Side-chain replacements in an antibody Fv against diphthamide biosynthesis protein 3

The target is diphthamide biosynthesis protein 3 from green plants: MSYDEVEIEDMEWSEELQAFTYPCPCGDLFQITKEELCLGEEIARCPSCSLFITVVYNPEDFAADPTPDPNSRKKPSPVAVA

The starting binder is an antibody Fv: VH: QVQLQESGPGLVKPSETLSLTCTVSGGSVSSSGDAWGWIRQPPGKGLEWIGSIDHIRITFYNPSLKSRVTISVDTSKNQFSLKMNSMTAADTAVYYCARAGAKIRIGGKKRLVLAFDYWGQGTLVTVSS VL: QSALTQPPSVSGAPGQRVAISCTGSSANVVLHELVHWYQQLPRTAPKLLIYGNEYRASGVPDRFSGSQSGTSASLVITGLQPEDEADYFCQSFDVESIRQVFGTGTKVTVL

Computed backbone of the complex, before any changes:
């Protein structure tokens, strides 16, 4: 069941859970992991009840992986232009 | 070790606002993973949850009371408070403050529960002309 | 209004076993939600006995146990003692109305 929409800036990071958390009215925490956010997930679920929240965030904050290494293309490597 | 003590008026006139404060000792109202609640019990009757507030100040209220209830924290005094507007005779009850700090493990993962493991002694609030 | 229904009273002689049921008025209240149990001695605040269906709070004797099955939870007291004479309340989260709910209460009488 959808409970609320929450800005990720209002959530608390948990090092123990490796997830952003937000209080659930059941007493537990809605959770969404960093890995889930990197995959474009928007739903933080409570592990103890059927409620969930929609997490509002800028996808670019989690989609920005390290840039591909251009070395194989820029070096005078025999790999020529790909 | 955690102790809670309610304080506030024992008598409130109809239509006025109840204001109660819970003073916490032996622990902090800001402790991570803890929540703080207000529960009431009309004389001779059962328990009714009023609401709770957690360590990041998110509040949850009983929907039947939500329009007239506010719960807040004062970290400098290590207190949390209840305000309830528009009191009527039906609001006469013993008011308890309580801490929810219990945790369980399921599949090796810690889960928080809203189970009240420490309670104040309670304070009777009578609403009468 | 959602309620957790308990029998109004149960009784037993010292040493006997008593059980208190806690049944949700809604199909979801107990089925997927954790249940907590409280003892309230006369003129005192409630005391947590069992949380998360089955875990005993600190200092609670092992003759108190809790379980959950389907839409009902149960508190069992074995070896009933005179000091167990009290009111007992269950509590669970009601996901449909988004509230914490206490049961209607059960008075345990020791004969």
């Amino acid at each position: 069941m959808s409970y609320d929409e929450v800005e990720i800036e209002d959530m608390e990071w948990s090092e123990e859970l490796q997830a952003f958390t937000y209080p659930c009215p059941c007493g537990d925490l809605f959770q969404i992991t960093k890995e889930e956010l990197c995959l474009g997930e928007e739903i933080a679920r409570c592990p103890s009840c059927s409620l969930f929240i929609t997490v509002v965030y800028n996808p670019e904050d989690f989609a920005a992986d390290p840039t591909p290494d251009p070395n194989s293309r820029k070096k005078p490597s025999p790999v020529a232009v790909a | 070790q955690v102790q809670l003590q309610e304080s506030g008026p024992g008598l409130v006139k109809p239509s006025e606002t109840l204001s109660l404060t819970c003073t916490v000792s032996g622990g902090s109202v800001s402790s991570s993973g803890d929540a703080w609640g207000w529960i009431r019990q009309p004389p001779g009757k059962g328990l009714e949850w009023i609401g709770s507030i957690d360590h990041i100040r998110i509040t949850f209220y009983n929907p039947s009371l939500k329009s007239r209830v506010t719960i807040s924290v004062d970290t400098s005094k290590n207190q949390f408070s209840l305000k309830m507007n528009s009191m009527t005779a039906a609001d006469t009850a013993v008011y308890y403050c309580a801490r929810a700090g219990a945790k369980i493990r399921i599949g090796g993962k810690k889960r928080l529960v809203l189970a009240f493991d420490y309670w104040g002694q309670g304070t009777l609030v009578t609403v009468s002309s | 209004q959602s309620a957790l229904t308990q029998p109004p009273s149960v009784s037993g002689a010292p040493g006997q076993r008593v059980a208190i049921s806690c049944t949700g008025s809604s199909a979801n209240v107990v089925l997927h939600e954790l249940v907590h149990w409280y003892q309230q001695l006369p003129r005192t605040a409630p005391k947590l006995l069992i949380y998360g269906n089955e875990y005993r709070a600190s200092g609670v004797p092992d003759r108190f146990s809790g379980s959950q099955s389907g839409t009902s939870a149960s508190l069992v007291i074995t070896g009933l003692q005179p000091e167990d004479e009290a009111d007992y309340f269950c509590q669970s989260f009601d996901v449909e109305s988004i509230r914490q709910v206490f049961g209607t209460g059960t008075k345990v009488t020791v004969l």

The site centres on target residues Y22 to L29, a stretch rich in proline and cysteine. Around it lie the target's P47 to L51 loop, Y3, and the acidic E12 and E16. Binder residues are marked HC for the heavy chain or LC for the light chain, and numbering is sequential along each chain. Every structure and binding outcome here is computed, and nothing has been measured.

At the start, HC F60 rests on target Y3 and P23 to P25, while LC F93 covers target P25, C26, C49 and L51. HC D54, I56 and I58 gather around target P23, and CDR-H3 runs along target G27 to L29. Each design is built from and compared with the best so far, called the reference.

The first design changes HC F to K at position 60, L to I at 112, V to L at 113 and L to F at 114. The model's output is greatly impaired binding. No reliable pose emerges, so the new contacts are unknown. Lysine is plausibly a poor substitute for a ring lying on the target's prolines, but the CDR-H3 replacements may share the blame.

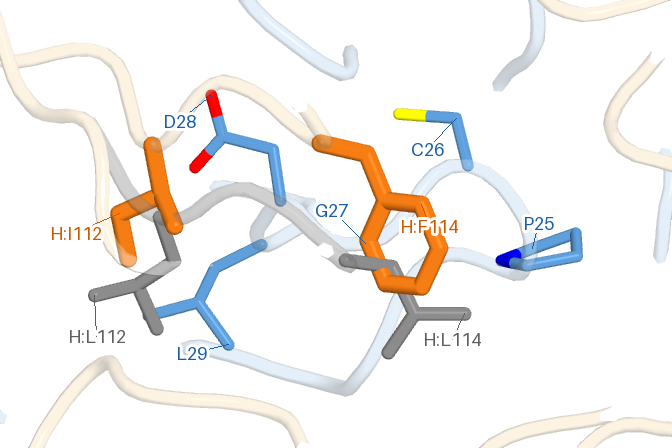
HC L to I at 112 and L to F at 114 beside target P25 to L29, with old side chains gray, new ones orange and target residues blue. The close-ups each come from a single predicted structure, whose polar contacts are dashed; only those that persist from model to model count as bonds in the text.

The second design changes HC D to S at position 54, F to I at 60 and L to W at 114, with LC Q to Y at 100. Should these be adopted, the target is expected to be held far more weakly. The binder cannot be placed with confidence. In the reference, LC Q100 hydrogen-bonds to the backbone of target P25 and C26, and HC L114 lies against target G27, so large rings may not fit there.

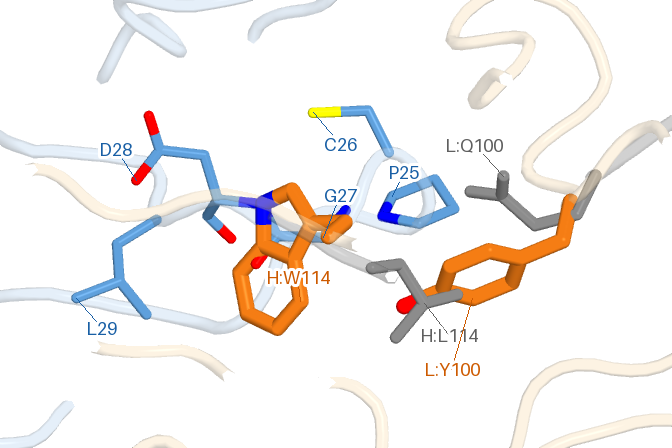
HC L to W at 114 and LC Q to Y at 100, laid onto the reference pose near target P25 to L29.

The third design changes HC D to Y at position 54, I to V at 58 and F to E at 60, with LC F to I at 93. The bottom line is much poorer predicted binding. The pose is uncertain, but both central phenylalanines are gone, and a glutamate facing target P23 to P25 would put charge against a largely nonpolar surface.

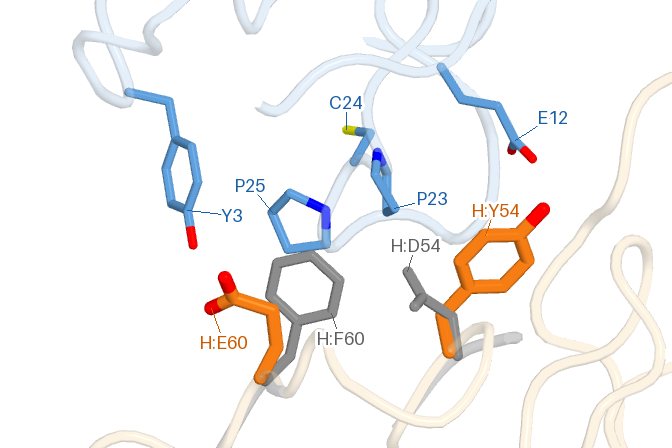
HC F to E at 60 and D to Y at 54, laid onto the reference pose near target Y3, E12 and P23 to P25.

The fourth design changes HC L to H at position 112 and L to M at 114. Under these replacements, the interface is predicted to become stronger. HC H112 keeps the backbone hydrogen bond to target D28 and the contact with L29, and now also packs against D28. HC M114 covers target G27 as leucine did. A polar side chain may suit the acidic neighbour better, though the two effects cannot be separated. This design becomes the reference.

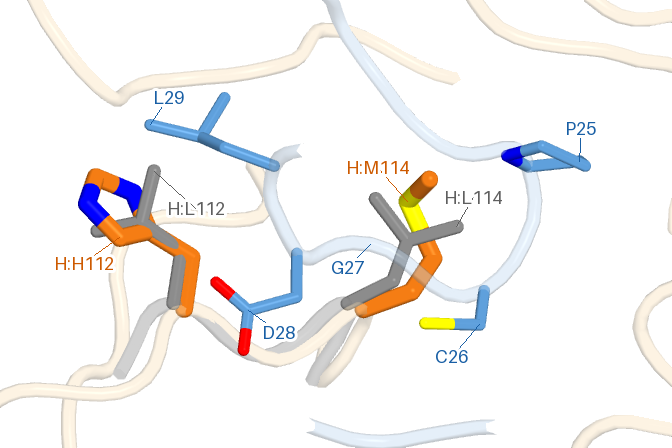
HC L to H at 112 and L to M at 114 beside target P25 to L29.

The fifth design changes HC D to N at position 54, F to P at 60 and K to R at 110, with LC V to D at 95. The model suggests that affinity is lower than before. HC P60 keeps only target P25 of the patch the phenylalanine covered, and HC N54 merely grazes target P23. HC R110 preserves the salt bridge to target E16, while LC D95 trades packing on target L51 for hydrogen bonds to S50. The lost packing probably outweighs those bonds.

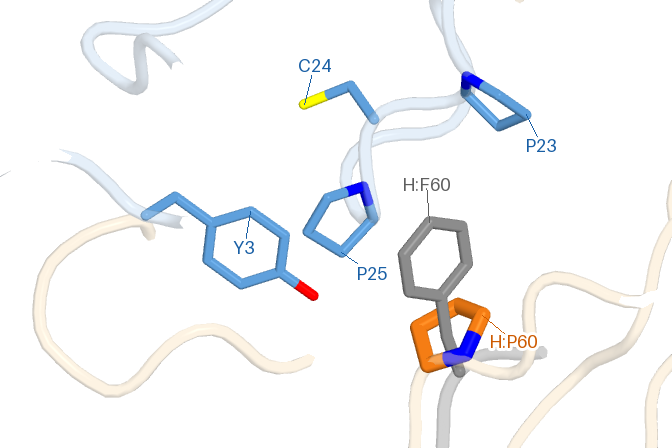
HC F to P at 60 beside target Y3 and P23 to P25.

The sixth design changes HC I to Y at position 58 and R to I at 111, with LC F to W at 93 and V to Q at 95. Introduced into this binder, these are a large setback for predicted binding. There is no dependable pose to inspect. Isoleucine cannot form the salt bridge that HC R111 makes with target D28, and the larger rings may crowd target P23 and P25.

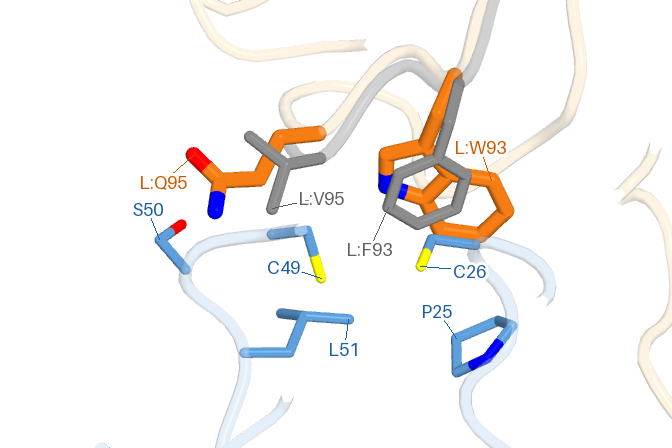
LC F to W at 93 and V to Q at 95, laid onto the reference pose near target P25, C26 and C49 to L51.

The seventh design changes HC M to A at position 114 and LC E to G at 33. The model reports essentially unaltered binding. HC A114 only brushes target C26 and G27, and LC G33 gives up a faint contact with target S48 and C49. Neither original side chain seems to contribute much. The reference stays as it is.

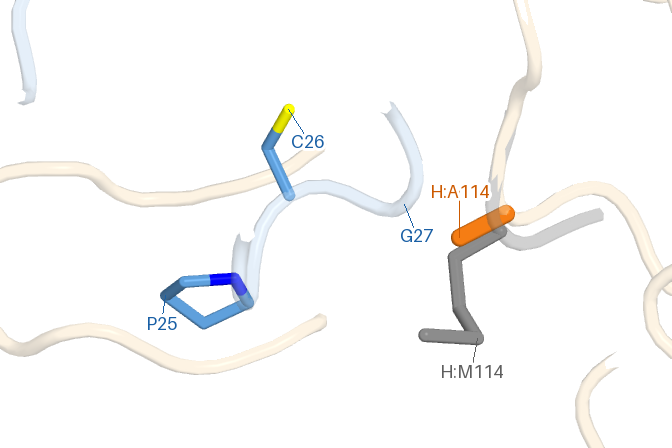
HC M to A at 114 beside target P25 to G27.

The eighth design changes LC E to M at position 33 and F to Y at 93. Should this pair be adopted, the predicted hold on the target is far weaker. LC M33 gains packing on target C49, while LC Y93 keeps target P25, C26 and C49 but loses L51. So small a shift hardly explains the loss. One possibility is that tyrosine's hydroxyl is costly to bury in this nonpolar patch.

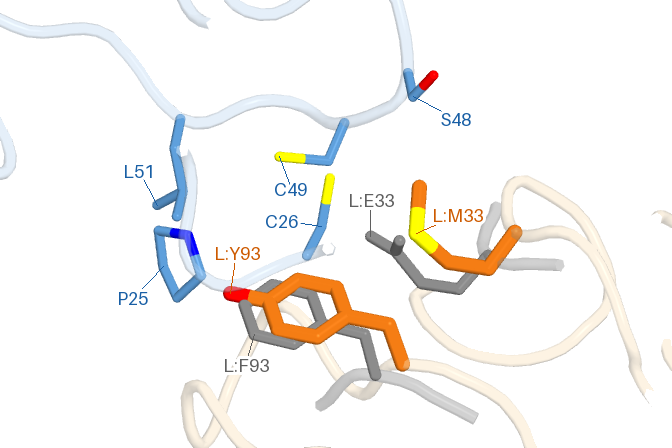
LC F to Y at 93 and E to M at 33 beside target P25, C26, S48, C49 and L51.

The ninth design changes HC I to V at position 58 and R to S at 111. The net result is poorer computed binding. HC V58 still lies against target Y22 and P23. HC S111 hydrogen-bonds to target D28, but loses arginine's salt bridge and its packing on D28 and P47, making it the likelier cause.

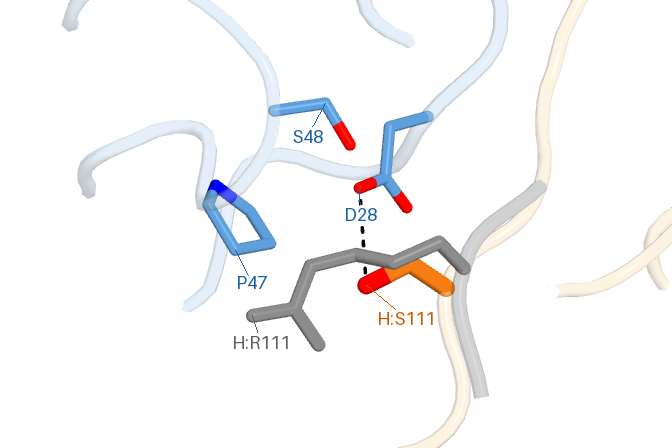
HC R to S at 111 beside target D28, P47 and S48.

The tenth design changes HC G to Y at position 33 and I to V at 58. With this pair, the modelled interface becomes stronger. Glycine had no lasting contact, whereas HC Y33 reaches target L29. HC V58 keeps target Y22 and P23, and HC I56 now meets Y22 too. Covering a leucine with a ring is a plausible gain, although the valine may also help. Both replacements pass into the new reference.

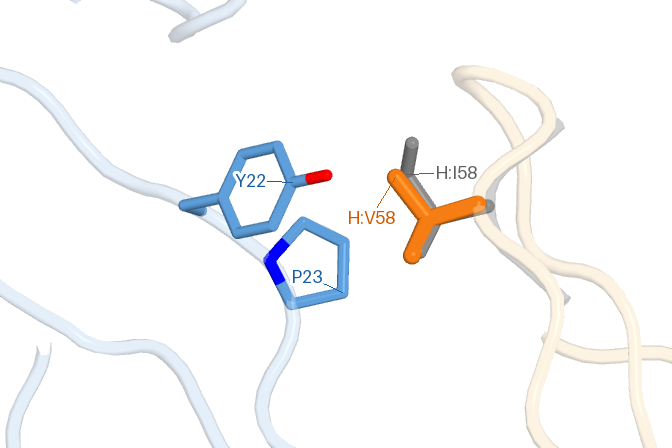
HC I to V at 58 beside target Y22 and P23.

The eleventh design changes HC A to N at position 35, D to S at 54 and H to R at 112, with LC V to E at 95. The model suggests that affinity is higher than before. LC E95 leaves target L51 to pack on C49 and S50 and hydrogen-bond with the S50 side chain and backbone, while LC I98 picks up target L51. HC S54 and R112 keep their predecessors' contacts, and HC N35 skims target G27.

The new hydrogen bonds may drive the gain, but no replacement is isolated. It comes even though HC F60 loses target Y3 and HC R111 loses its packing and salt bridge with target D28, so that bridge appears dispensable. All four replacements join the reference.

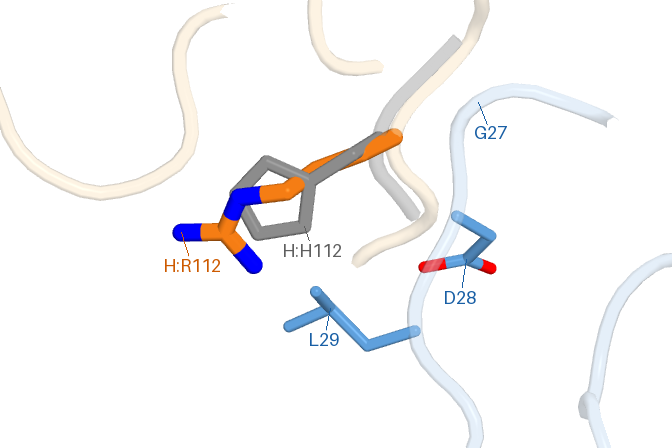
HC H to R at 112 beside target G27 to L29.

The twelfth design changes HC Y to L at position 33, N to D at 35, R to L at 57 and F to L at 60. In this binder, they are a setback for predicted binding. HC L33 no longer reaches target L29, and HC L60 keeps target P25 but loses P23 and C24. HC D35 and L57 make no stable contact. Elsewhere some contacts come and others go, but the leucines seem unable to cover what the rings did.

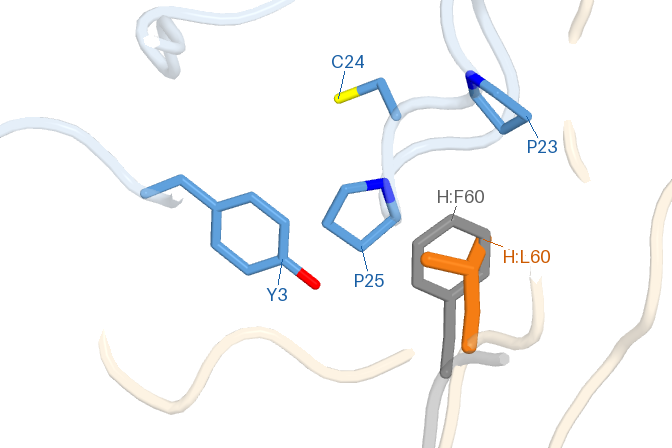
HC F to L at 60 beside target Y3 and P23 to P25.

The thirteenth design changes HC R to A at position 57 and F to L at 60. The model's output is impaired binding. HC position 57 has no steady contact before or after, while HC L60 again lets go of target P23 and C24. This points more directly to the phenylalanine, although removing a positive charge near an acidic target could also matter.

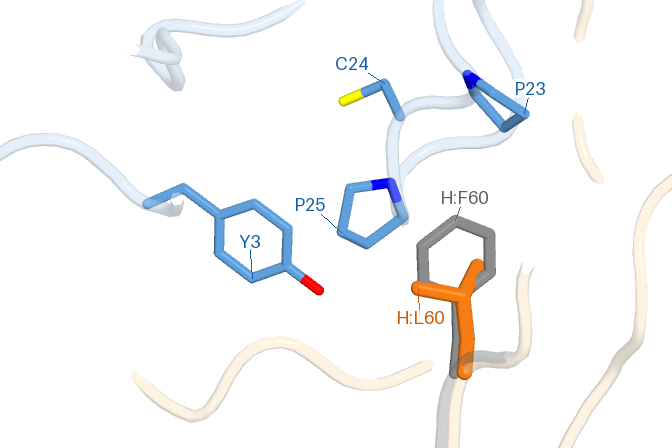
HC F to L at 60 with target Y3, P23, C24 and P25.

The fourteenth design changes HC V to N at position 113 and LC F to Y at 93. If these are adopted, the target is expected to be held much more weakly. The prediction settles on no trustworthy pose. HC V113 only grazes target C26 and G27 in the reference, so suspicion falls again on tyrosine at LC 93, though the valine may help shape its loop.

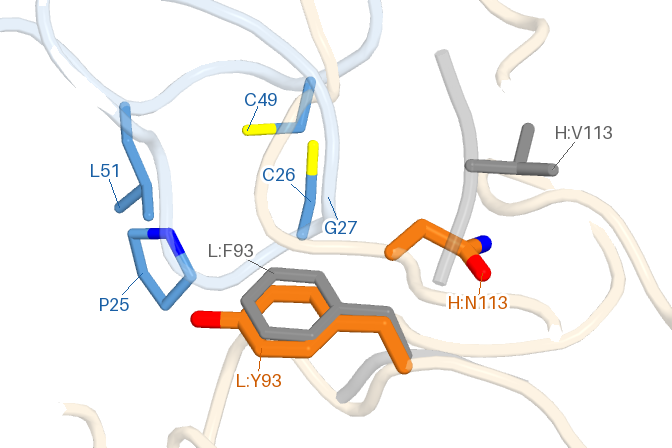
LC F to Y at 93 and HC V to N at 113, laid onto the reference pose near target P25 to G27, C49 and L51.

The fifteenth design changes HC S to R at position 54 and V to I at 113. The bottom line is far poorer predicted binding. Both positions keep their contacts. HC I56 loses target P23, while HC R57 and LC Q100 gain hydrogen bonds to the backbone of target D10 and C26, respectively. Arginine may disturb CDR-H2, but the contacts do not account for so large a drop.

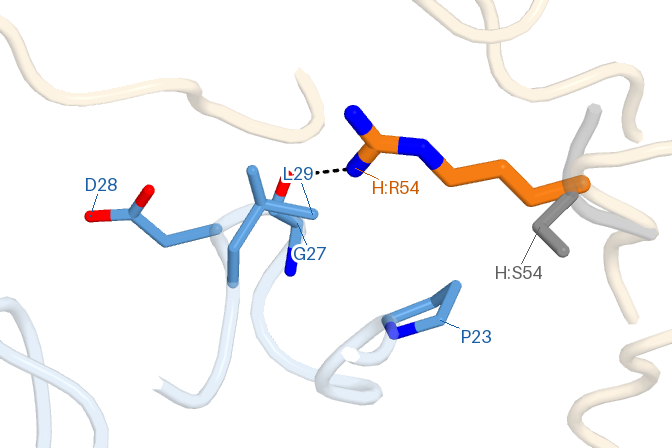
HC S to R at 54 with target P23 and G27 to L29.

The sixteenth design changes HC Y to L at position 33, R to K at 111 and V to N at 113, with LC F to N at 93. Under these replacements, the interface is predicted to become much weaker. The new contacts cannot be read reliably. A small polar asparagine is unlikely to replace LC F93 on target P25, C26 and L51, and the contacts with target L29 and P47 are also at risk.

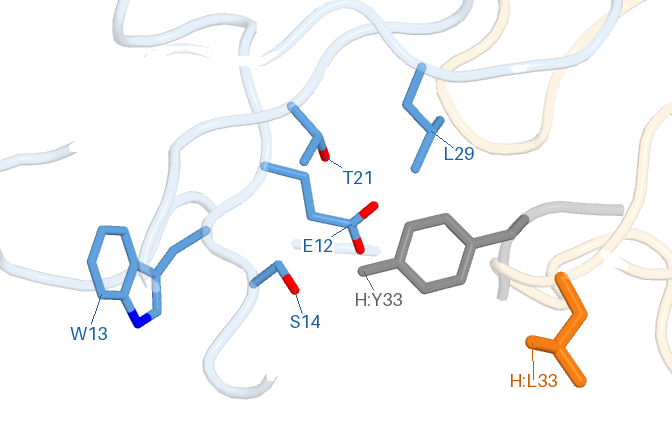
HC Y to L at 33, laid onto the reference pose near target E12 to S14, T21 and L29.

The seventeenth design changes HC I to R at position 56 and LC F to P at 93. Introduced together, they are a major setback for computed binding. Again the pose is unresolved. Arginine brings charge where isoleucine lay on target Y22 and P23, and proline removes a central aromatic ring while constraining the backbone, so either could be responsible.

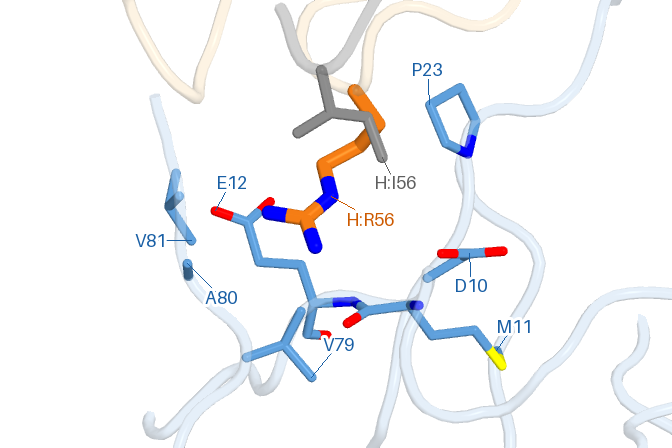
HC I to R at 56, laid onto the reference pose near target D10 to E12, P23 and V79 to V81.

The eleventh design is the best overall, with a confidently modelled interface and far better predicted binding than the start. It carries HC Y33, N35, S54, V58, R112 and M114, together with LC E95.

Its sequence is: VH: QVQLQESGPGLVKPSETLSLTCTVSGGSVSSSYDNWGWIRQPPGKGLEWIGSISHIRVTFYNPSLKSRVTISVDTSKNQFSLKMNSMTAADTAVYYCARAGAKIRIGGKKRRVMAFDYWGQGTLVTVSS VL: QSALTQPPSVSGAPGQRVAISCTGSSANVVLHELVHWYQQLPRTAPKLLIYGNEYRASGVPDRFSGSQSGTSASLVITGLQPEDEADYFCQSFDEESIRQVFGTGTKVTVL

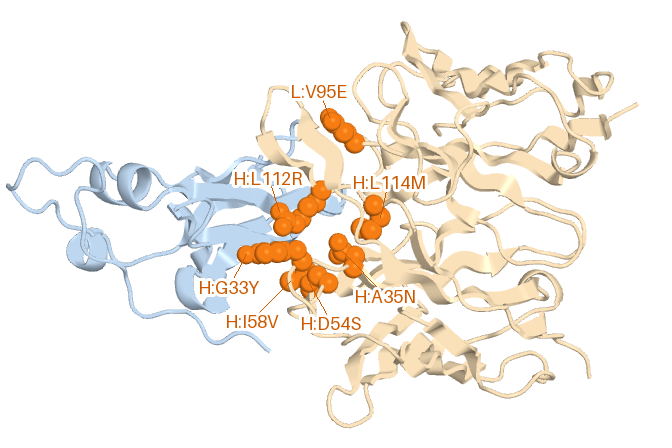
The whole final complex, with the target pale blue, the binder pale orange and side chains that differ from the start as orange spheres.

Against this target, the predictions favor a nonpolar core built on two phenylalanines, HC F60 over target P23 to P25 and LC F93 over target P25, C26 and L51. Every design that replaces either fares worse, although none does so in isolation. Aliphatic side chains at HC 56, HC 58 and LC 98 extend this core, and tyrosine at HC 33 covers target L29.

Around the core, the favored design has a long side chain at HC 111 against target P47, a polar or basic one at HC 112 beside target D28, and glutamate at LC 95 bonding to target S50. It keeps the polar links from HC H55 to target E12, HC K110 to target E16 and LC Q100 to the target P25 backbone. HC 114 appears to tolerate a small side chain. The predictions argue against shrinking the central rings or adding charge or a hydroxyl to the core and, less certainly, against bulky residues at HC 54 or 114 and against replacing HC V113.